Reshaping a nanobody against an EthD domain

The starting design was a nanobody of 116 residues, modelled lying across a helix, a loop and the neighbouring strands of its target, an EthD domain-containing protein from Bacillales. All structures and outcomes here were computed, with effects on binding judged from predicted complexes rather than measured.

The target: MAKFIVLYEEPNDKDGFEKHYMDVHIPLVNELPDIKRTSLDRVVNADNAKSAFYLHVEIEYEDLATLNASLSSPAGQKVKEDAVNLAPFLQAPPQILITD

The starting nanobody: QVQLQESGGGLVQAGGSLRLSCVASGRSMEDAFTVWFRQAPGKERKFVAAIARRKIKYAESVKGRFTISRDNAKNTVHLQMNSLKPEDTAVYYCHSAFGPGYLWYWGKGTQVTVSS

The predicted pose of the binder on its target:
Amino acid sequence: MAKFIVLYEEPNDKDGFEKHYMDVHIPLVNELPDIKRTSLDRVVNADNAKSAFYLHVEIEYEDLATLNASLSSPAGQKVKEDAVNLAPFLQAPPQILITD
Amino acid sequence: QVQLQESGGGLVQAGGSLRLSCVASGRSMEDAFTVWFRQAPGKERKFVAAIARRKIKYAESVKGRFTISRDNAKNTVHLQMNSLKPEDTAVYYCHSAFGPGYLWYWGKGTQVTVSS
């Protein structure tokens, strides 16, 4: 089981971020091949964190090879390109974790 | 190790121009999502410009004055800053994301100082 995890810090423009993320970005993410599960969790509290985290996104895959192939696909390129549209709402790039 | 280096900052009078460069050793910038942020003393970091493939976005405060571009032959992203104003004074940071390997360097940045 491999996971692609994205942590967003508090956006400068929450309403703009939420609208674009839910209306555009998530549909693109759902086109990624071979996803086992996707979860979106808004951060309520973060003890001992140096960042003001806002949104935790997790995409689960069967294994690391499947994860890498999915993210390198044409659908993965569309997701990456859409991050350009998210950047104006953010104070910092998202933090990314890959777990196996 | 992969490193992300900013350069091209300096002191310039209002109305002048500077060209910032961002290069990553060991990674291609061609497929990267590359973002410039800036941070003035005592302020939060603010978005300036972003580029991924052919998609480009600018902060409203810099539209028409700044141009972001990518030179694939040199594996470099540039930020051309024209008609500089004192309020553009800040440390400028370049960050890249989304590609083979994840390049998250909190680099030292490059100082841009615009005198009135």
């Amino acid at each position: 089981m491999a996971k692609f995890i994205v942590l967003y810090e508090e956006p400068n423009d929450k309403d703009g971020f939420e609208k674009h993320y839910m209306d555009v970005h998530i549909p693109l993410v759902n086109e990624l091949p071979d996803i086992k599960r996707t979860s979106l969790d808004r951060v309520v509290n973060a003890d001992n964190a140096k960042s003001a985290f806002y949104l935790h996104v997790e995409i689960e895959y069967e294994d690391l090879a499947t994860l890498n192939a999915s993210l390198s696909s044409p659908a993965g390129q569309k997701v990456k390109e859409d991050a350009v549209n998210l950047a104006p709402f953010l104070q910092a790039p998202p933090q990314i974790l890959i777990t196996d | 190790q992969v490193q992300l280096q900013e350069s091209g900052g300096g002191l310039v009078q209002a109305g002048g121009s500077l060209r910032l460069s961002c290069v990553a050793s060991g990674r291609s910038m061609e497929d990267a999502f590359t973002v410039w942020f800036r941070q003035a003393p005592g302020k939060e970091r603010k978005f300036v410009a972003a580029i991924a493939r052919r998609k480009i976005k600018y902060a409203e405060s810099v539209k028409g004055r700044f141009t972001i571009s990518r030179d694939n032959a040199k594996n470099t992203v540039h930020l051309q800053m024209n008609s500089l104003k004192p309020e553009d004074t800040a440390v400028y940071y370049c960050h890249s994301a989304f590609g083979p390997g994840y390049l998250w360097y909190w680099g030292k940045g490059t100082q841009v100082t615009v005198s009135s």

Numbering runs sequentially along each chain, not by an antibody scheme. The binder's CDR1 and CDR2 loops met the target's helix from Lys80 to Pro88. Its framework residues Phe37 and Phe47 covered the target's stretch from Ala87 to Pro93, and CDR3 reached the target's strand residues Phe4 and Ile96. Each trial made substitutions in the running best and was compared with it.

Trial 1 changed Ala52 to Leu in CDR2, where the alanine only grazed the target's Val84. This was expected to help, and it became the running best. Leucine packed against the target's Glu81 and Val84, probably filling space that a methyl group could not. Elsewhere, the binder's Glu44 gained a hydrogen bond to the target's Asn12, while the binder's Asp31 lost its backbone bond to the target's Lys80.

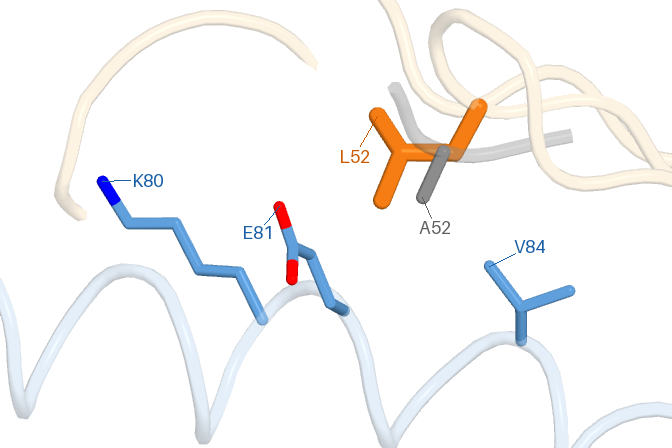
Ala52 to Leu near the target's Lys80, Glu81 and Val84, with the old side chain gray, the new one orange and target residues blue. Only one of the repeated predictions is pictured each time, with dashes for its possible hydrogen bonds; some don't hold up in repeat predictions, and the text doesn't count them.

Trial 2 took Gly101 to Ser in CDR3. The glycine had brushed the target's Phe4, Leu71 and Ile96. Predicted binding hardly moved, so the glycine stayed. Serine made similarly faint contacts, perhaps being too small and polar to use this greasy surface.

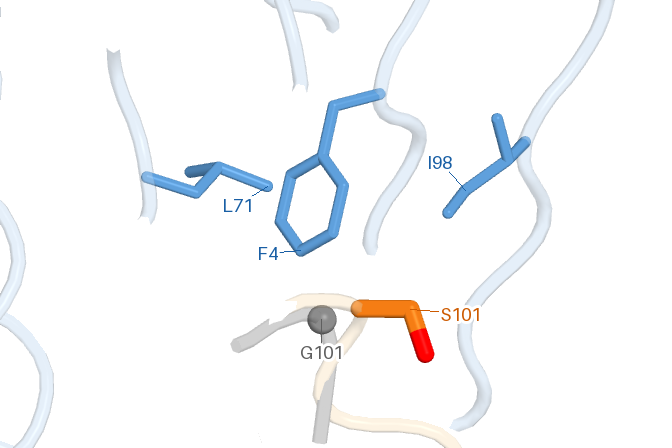
Gly101 to Ser, with the target's Phe4, Leu71 and Ile98.

In trial 3 came Pro100 to Asn, replacing a ring that rested on the target's Leu71. No real change was expected, and the substitution was set aside. Asparagine formed a hydrogen bond to the target's Ser72, apparently an even trade for the packing.

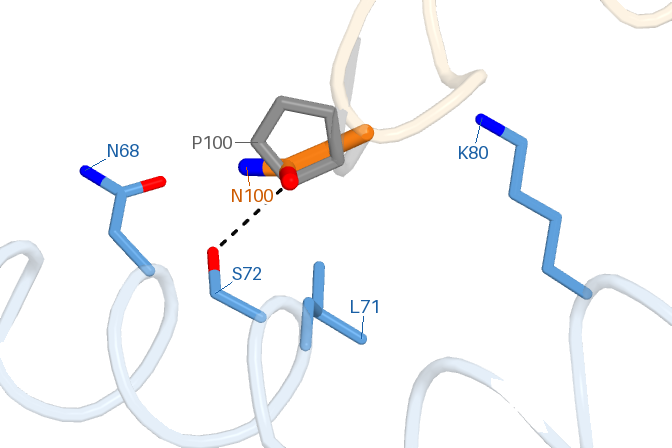
Pro100 to Asn, with the target's Asn68, Leu71, Ser72 and Lys80.

Trial 4 combined Leu52 to Phe, Pro100 to Gly and Gly101 to Phe. The leucine had lain against the target's Glu81 and Val84, the proline against Leu71, and the glycine loosely by Phe4, Leu71 and Ile96. The set was expected to hurt and was dropped. The complex could not be modelled reliably, leaving no contacts to interpret and no single substitution to blame.

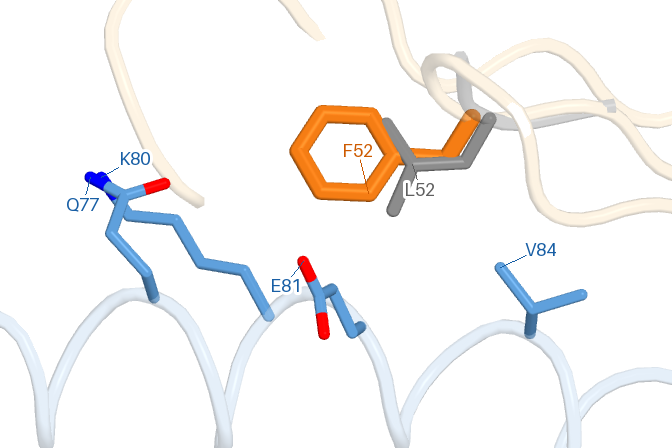
Leu52 to Phe, with the target's Gln77, Lys80, Glu81 and Val84.

Trial 5 paired Pro100 to Gln with Gly101 to Met, at the same CDR3 positions beside the target's Leu71. The prediction came out about level, and neither was kept. Glutamine hydrogen-bonded to the target's Ser72 and, through backbone, to Lys80, while methionine reached the target's Leu67 and Ile98. Added contacts did not guarantee a better design.

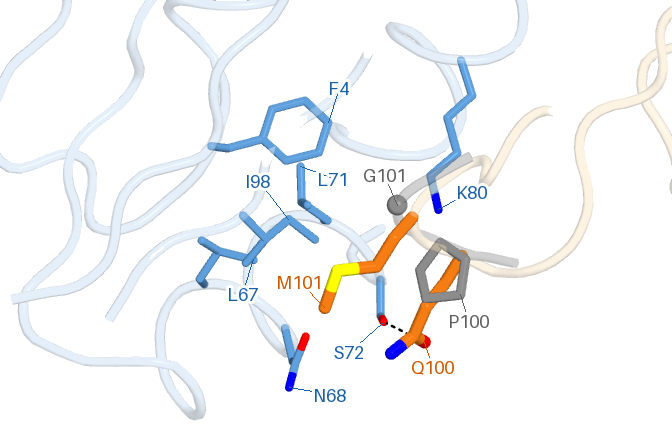
Pro100 to Gln and Gly101 to Met, with target residues including Leu67, Ser72, Lys80 and Ile98.

Trial 6 tried Leu52 to Arg, replacing the side chain on the target's Glu81 and Val84. It was expected neither to help nor to hurt, so leucine remained. Arginine packed along the target's Lys80 and hydrogen-bonded to Gln77, which may have offset the lost hydrophobic contact.

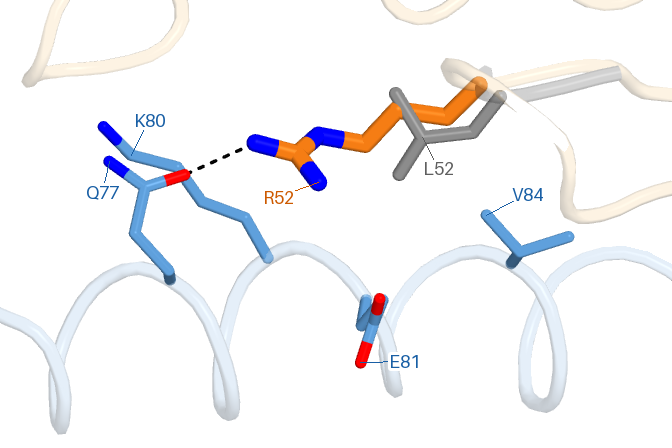
Leu52 to Arg, with the target's Gln77, Lys80, Glu81 and Val84.

For trial 7 the substitution was Tyr102 to Arg, at a CDR3 ring then leaning on the target's Lys80. Binding was expected to suffer, and tyrosine stayed. No dependable pose emerged, though a positive charge would plausibly sit badly beside a lysine.

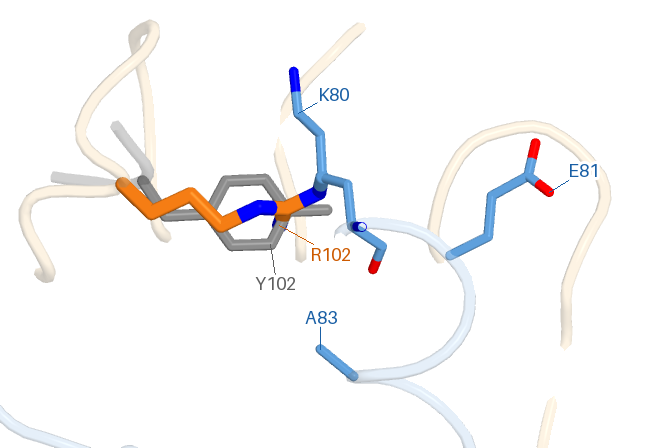
Tyr102 to Arg, with the target's Lys80, Glu81 and Ala83.

Trial 8 changed Gly99 to Leu, where the glycine just reached the target's Lys80. This was expected to hurt and was discarded. Leucine did pack on that lysine, but the binder's Pro100 left the target's Leu71, and its Glu44 lost the bond to the target's Asn12. A bulky side chain here may have displaced the loop.

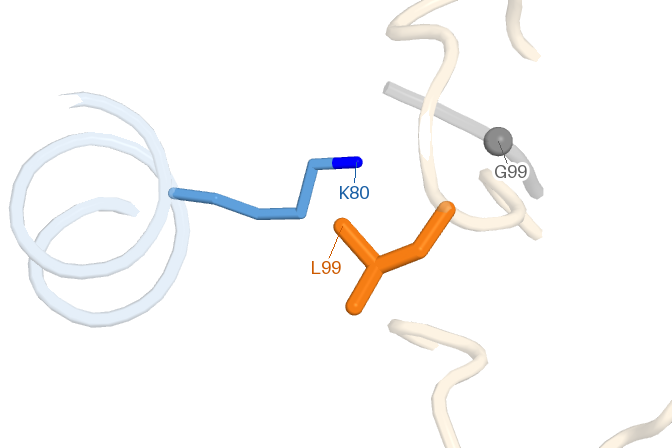
Gly99 to Leu, with the target's Lys80.

Trial 9 made Ala97 to Gln, at a CDR3 position with no consistent target contact. The substitution was expected to help and entered the running best. Glutamine only skimmed the target's Lys80 and Ile96, but the binder's Tyr102 settled onto the target's Phe4 and Leu71 as Pro100 moved off. The benefit may have been indirect, through the loop's arrangement.

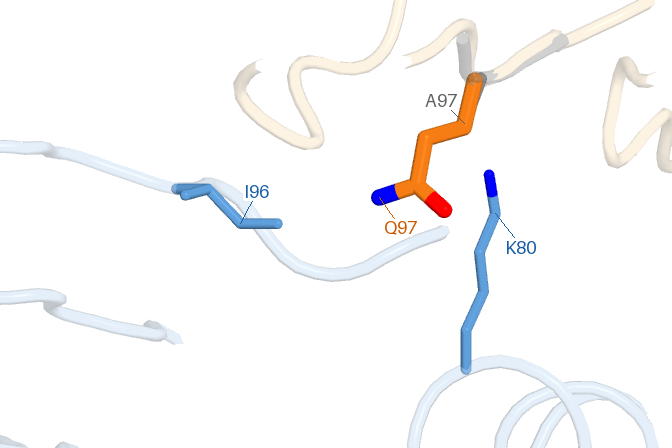
Ala97 to Gln, with the target's Lys80 and Ile96.

Trial 10 brought together Leu52 to Val, Tyr102 to Phe and Leu103 to Met. Leu52 had touched the target's Lys80, Glu81 and Val84, Tyr102 had covered Phe4, Leu71 and Ile96, and Leu103 had no regular partner. Together they were expected to hurt, and none was retained. Valine fell short of the target's Lys80, phenylalanine exchanged Ile96 for Lys80, and methionine picked up Ile96. The shorter valine or the missing hydroxyl could have mattered, but the effects were not separable.

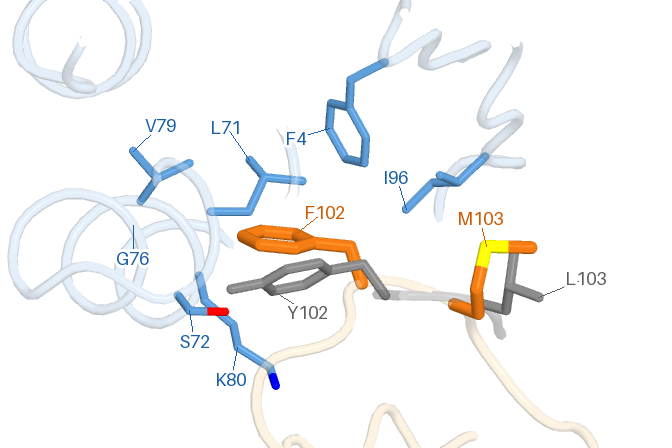
Tyr102 to Phe and Leu103 to Met, with target residues including Phe4, Leu71, Lys80 and Ile96.

Trial 11 was Leu52 to Met alone, again at the side chain against the target's Lys80, Glu81 and Val84. Weaker binding was predicted, so leucine held its place. Methionine touched the same residues, and the contacts therefore did not explain the loss.

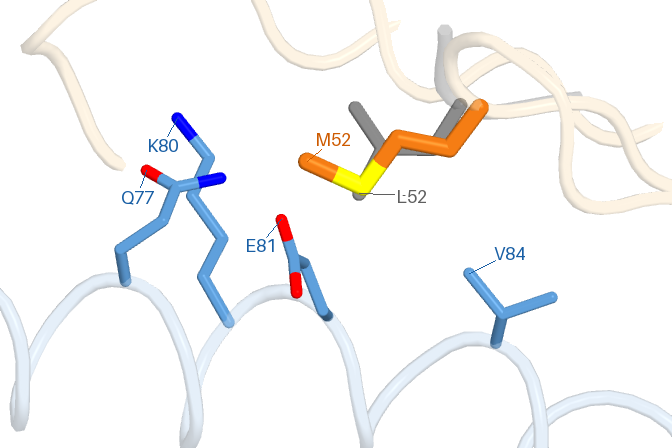
Leu52 to Met, with the target's Gln77, Lys80, Glu81 and Val84.

Trial 12 moved to CDR1 with Phe33 to Leu, where the ring sat on the target's Ala83 and Val84. The expected effect was neutral, and the running best stood. Leucine kept both partners, suggesting that this patch did not require an aromatic ring.

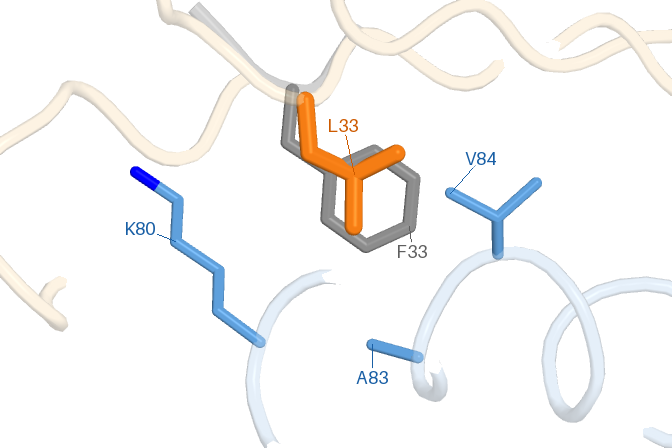
Phe33 to Leu, with the target's Lys80, Ala83 and Val84.

Trial 13 joined Gly99 to Ala with Tyr102 to Trp. The glycine had been in slight contact with the target's Lys80, and the tyrosine lay over Phe4, Leu71 and Ile96. This pair was expected to help, and both went forward. Alanine had no stable contact, while tryptophan spread across the target's Phe4, Leu71, Gly76, Val79 and Lys80. The larger ring plausibly filled this mostly hydrophobic site better, though neither substitution was tested alone.

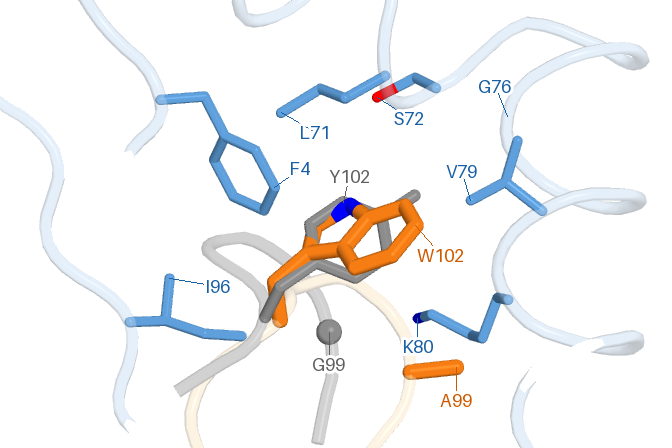
Tyr102 to Trp and Gly99 to Ala, with target residues including Phe4, Leu71, Gly76, Val79 and Lys80.

Trial 14 tested Phe33 to Ile, replacing the ring on the target's Ala83 and Val84. It was expected to help, giving a new running best. Isoleucine packed against the target's Lys80, Glu81 and Val84, and the binder's Val35 and Phe37 gained the target's Ala87 and Leu90, respectively. Since leucine had been neutral, albeit in an earlier design, branching close to the backbone may have suited the helix surface.

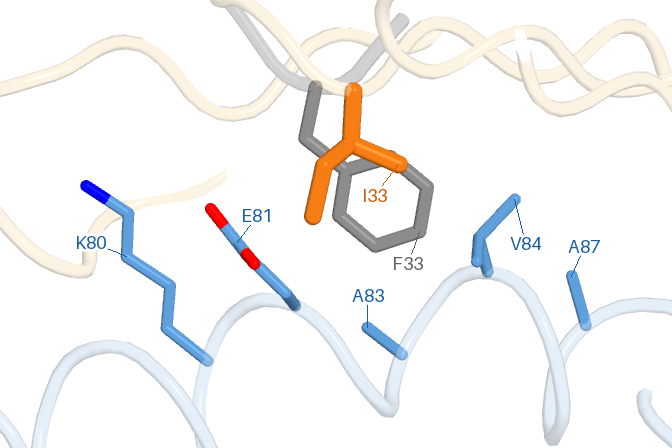
Phe33 to Ile, with the target's Lys80, Glu81, Ala83, Val84 and Ala87.

Trial 15 combined Leu52 to Ile, Arg53 to Tyr and Ala99 to Pro. The leucine had packed on the target's Glu81 and Val84, the arginine formed a salt bridge with Glu81, and the alanine grazed Lys80. The combination was expected to hurt and went no further. Isoleucine and proline kept the old contacts, while tyrosine lay on the target's Glu81 and hydrogen-bonded to Gln77. The binder's Lys55 took over the salt bridge but left the target's Val84 and Asn85, and the binder's Phe98 lost a backbone bond to the target's Lys80. Any of these shifts might have contributed.

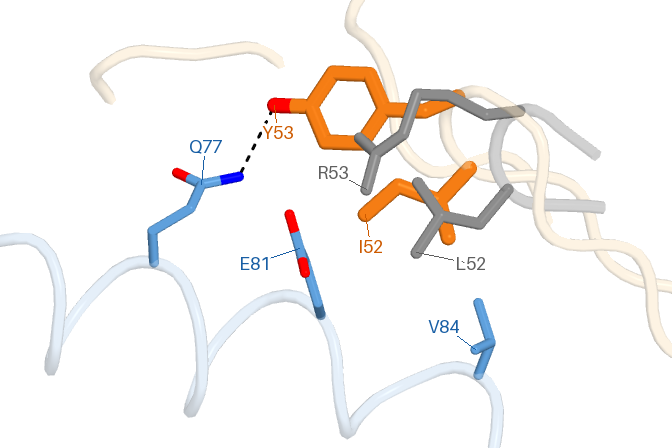
Leu52 to Ile and Arg53 to Tyr, with the target's Gln77, Glu81 and Val84.

Trial 16 changed Lys55 to Pro in CDR2. The lysine had packed on the target's Val84 and hydrogen-bonded to Asn85. The prediction was that this would hurt, and lysine was kept. Proline found no lasting contact, and the binder's Leu52 also left the target's Val84 as Ile56 moved in. Lost interactions and a constrained backbone were both plausible causes.

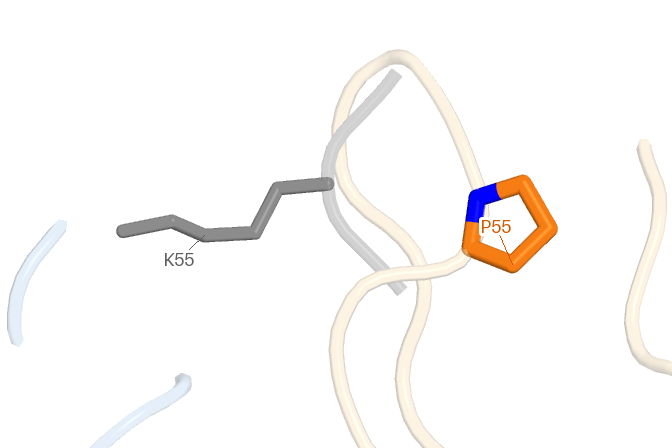
Lys55 to Pro, with the old binder laid onto the new pose and no target residue close enough to draw.

Trial 17 made Lys57 to Ile, Pro100 to Asn and Leu103 to Phe. The lysine had rested on the target's Pro88, while the proline lightly touched Lys80 and the leucine Ile96. These were expected to help, and all were adopted. Isoleucine packed on the target's Val84, phenylalanine covered Ile96 and Ile98, and asparagine stayed peripheral. The binder's Ala99 also gained a backbone bond to the target's Lys80. The added hydrophobic packing was a reasonable explanation, since Pro100 to Asn had earlier been neutral alone, but individual credit remained uncertain.

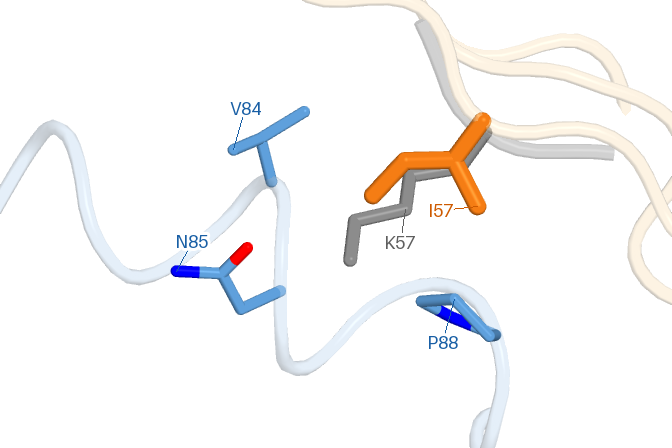
Lys57 to Ile, with the target's Val84, Asn85 and Pro88.

That design was the overall best, with a confidently modelled interface and a predicted standing far above the start. It carried Ile33, Leu52, Ile57, Gln97, Ala99, Asn100, Trp102 and Phe103.

The final nanobody: QVQLQESGGGLVQAGGSLRLSCVASGRSMEDAITVWFRQAPGKERKFVAAILRRKIIYAESVKGRFTISRDNAKNTVHLQMNSLKPEDTAVYYCHSQFANGWFWYWGKGTQVTVSS

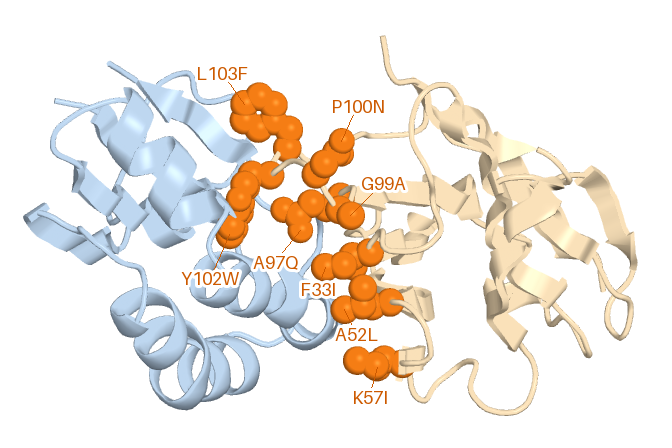
The final complex, with the target pale blue, the binder pale orange and side chains that differ from the start as orange spheres.

For this target, the predictions favored branched hydrophobic side chains around its Val84, supplied by the binder's Ile33, Leu52 and Ile57. Alongside them, the binder's Arg53 paired with the target's Glu81, and its Lys55 bonded to the target's Asn85. In CDR3, the favored design placed a large aromatic at 102 between the target's Phe4, Leu71 and Val79, another at 103 over Ile96 and Ile98, and glutamine at 97 against Lys80, which also took hydrogen bonds from the loop's backbone. The binder's unchanged Phe37, Phe47, His95 and Trp104 covered the target from Ala87 to Pro94. The predictions disfavored methionine at binder position 52, proline at 55, leucine's bulk at 99 and arginine at 102, and showed no clear gain from new polar contacts at 100 and its neighbourhood.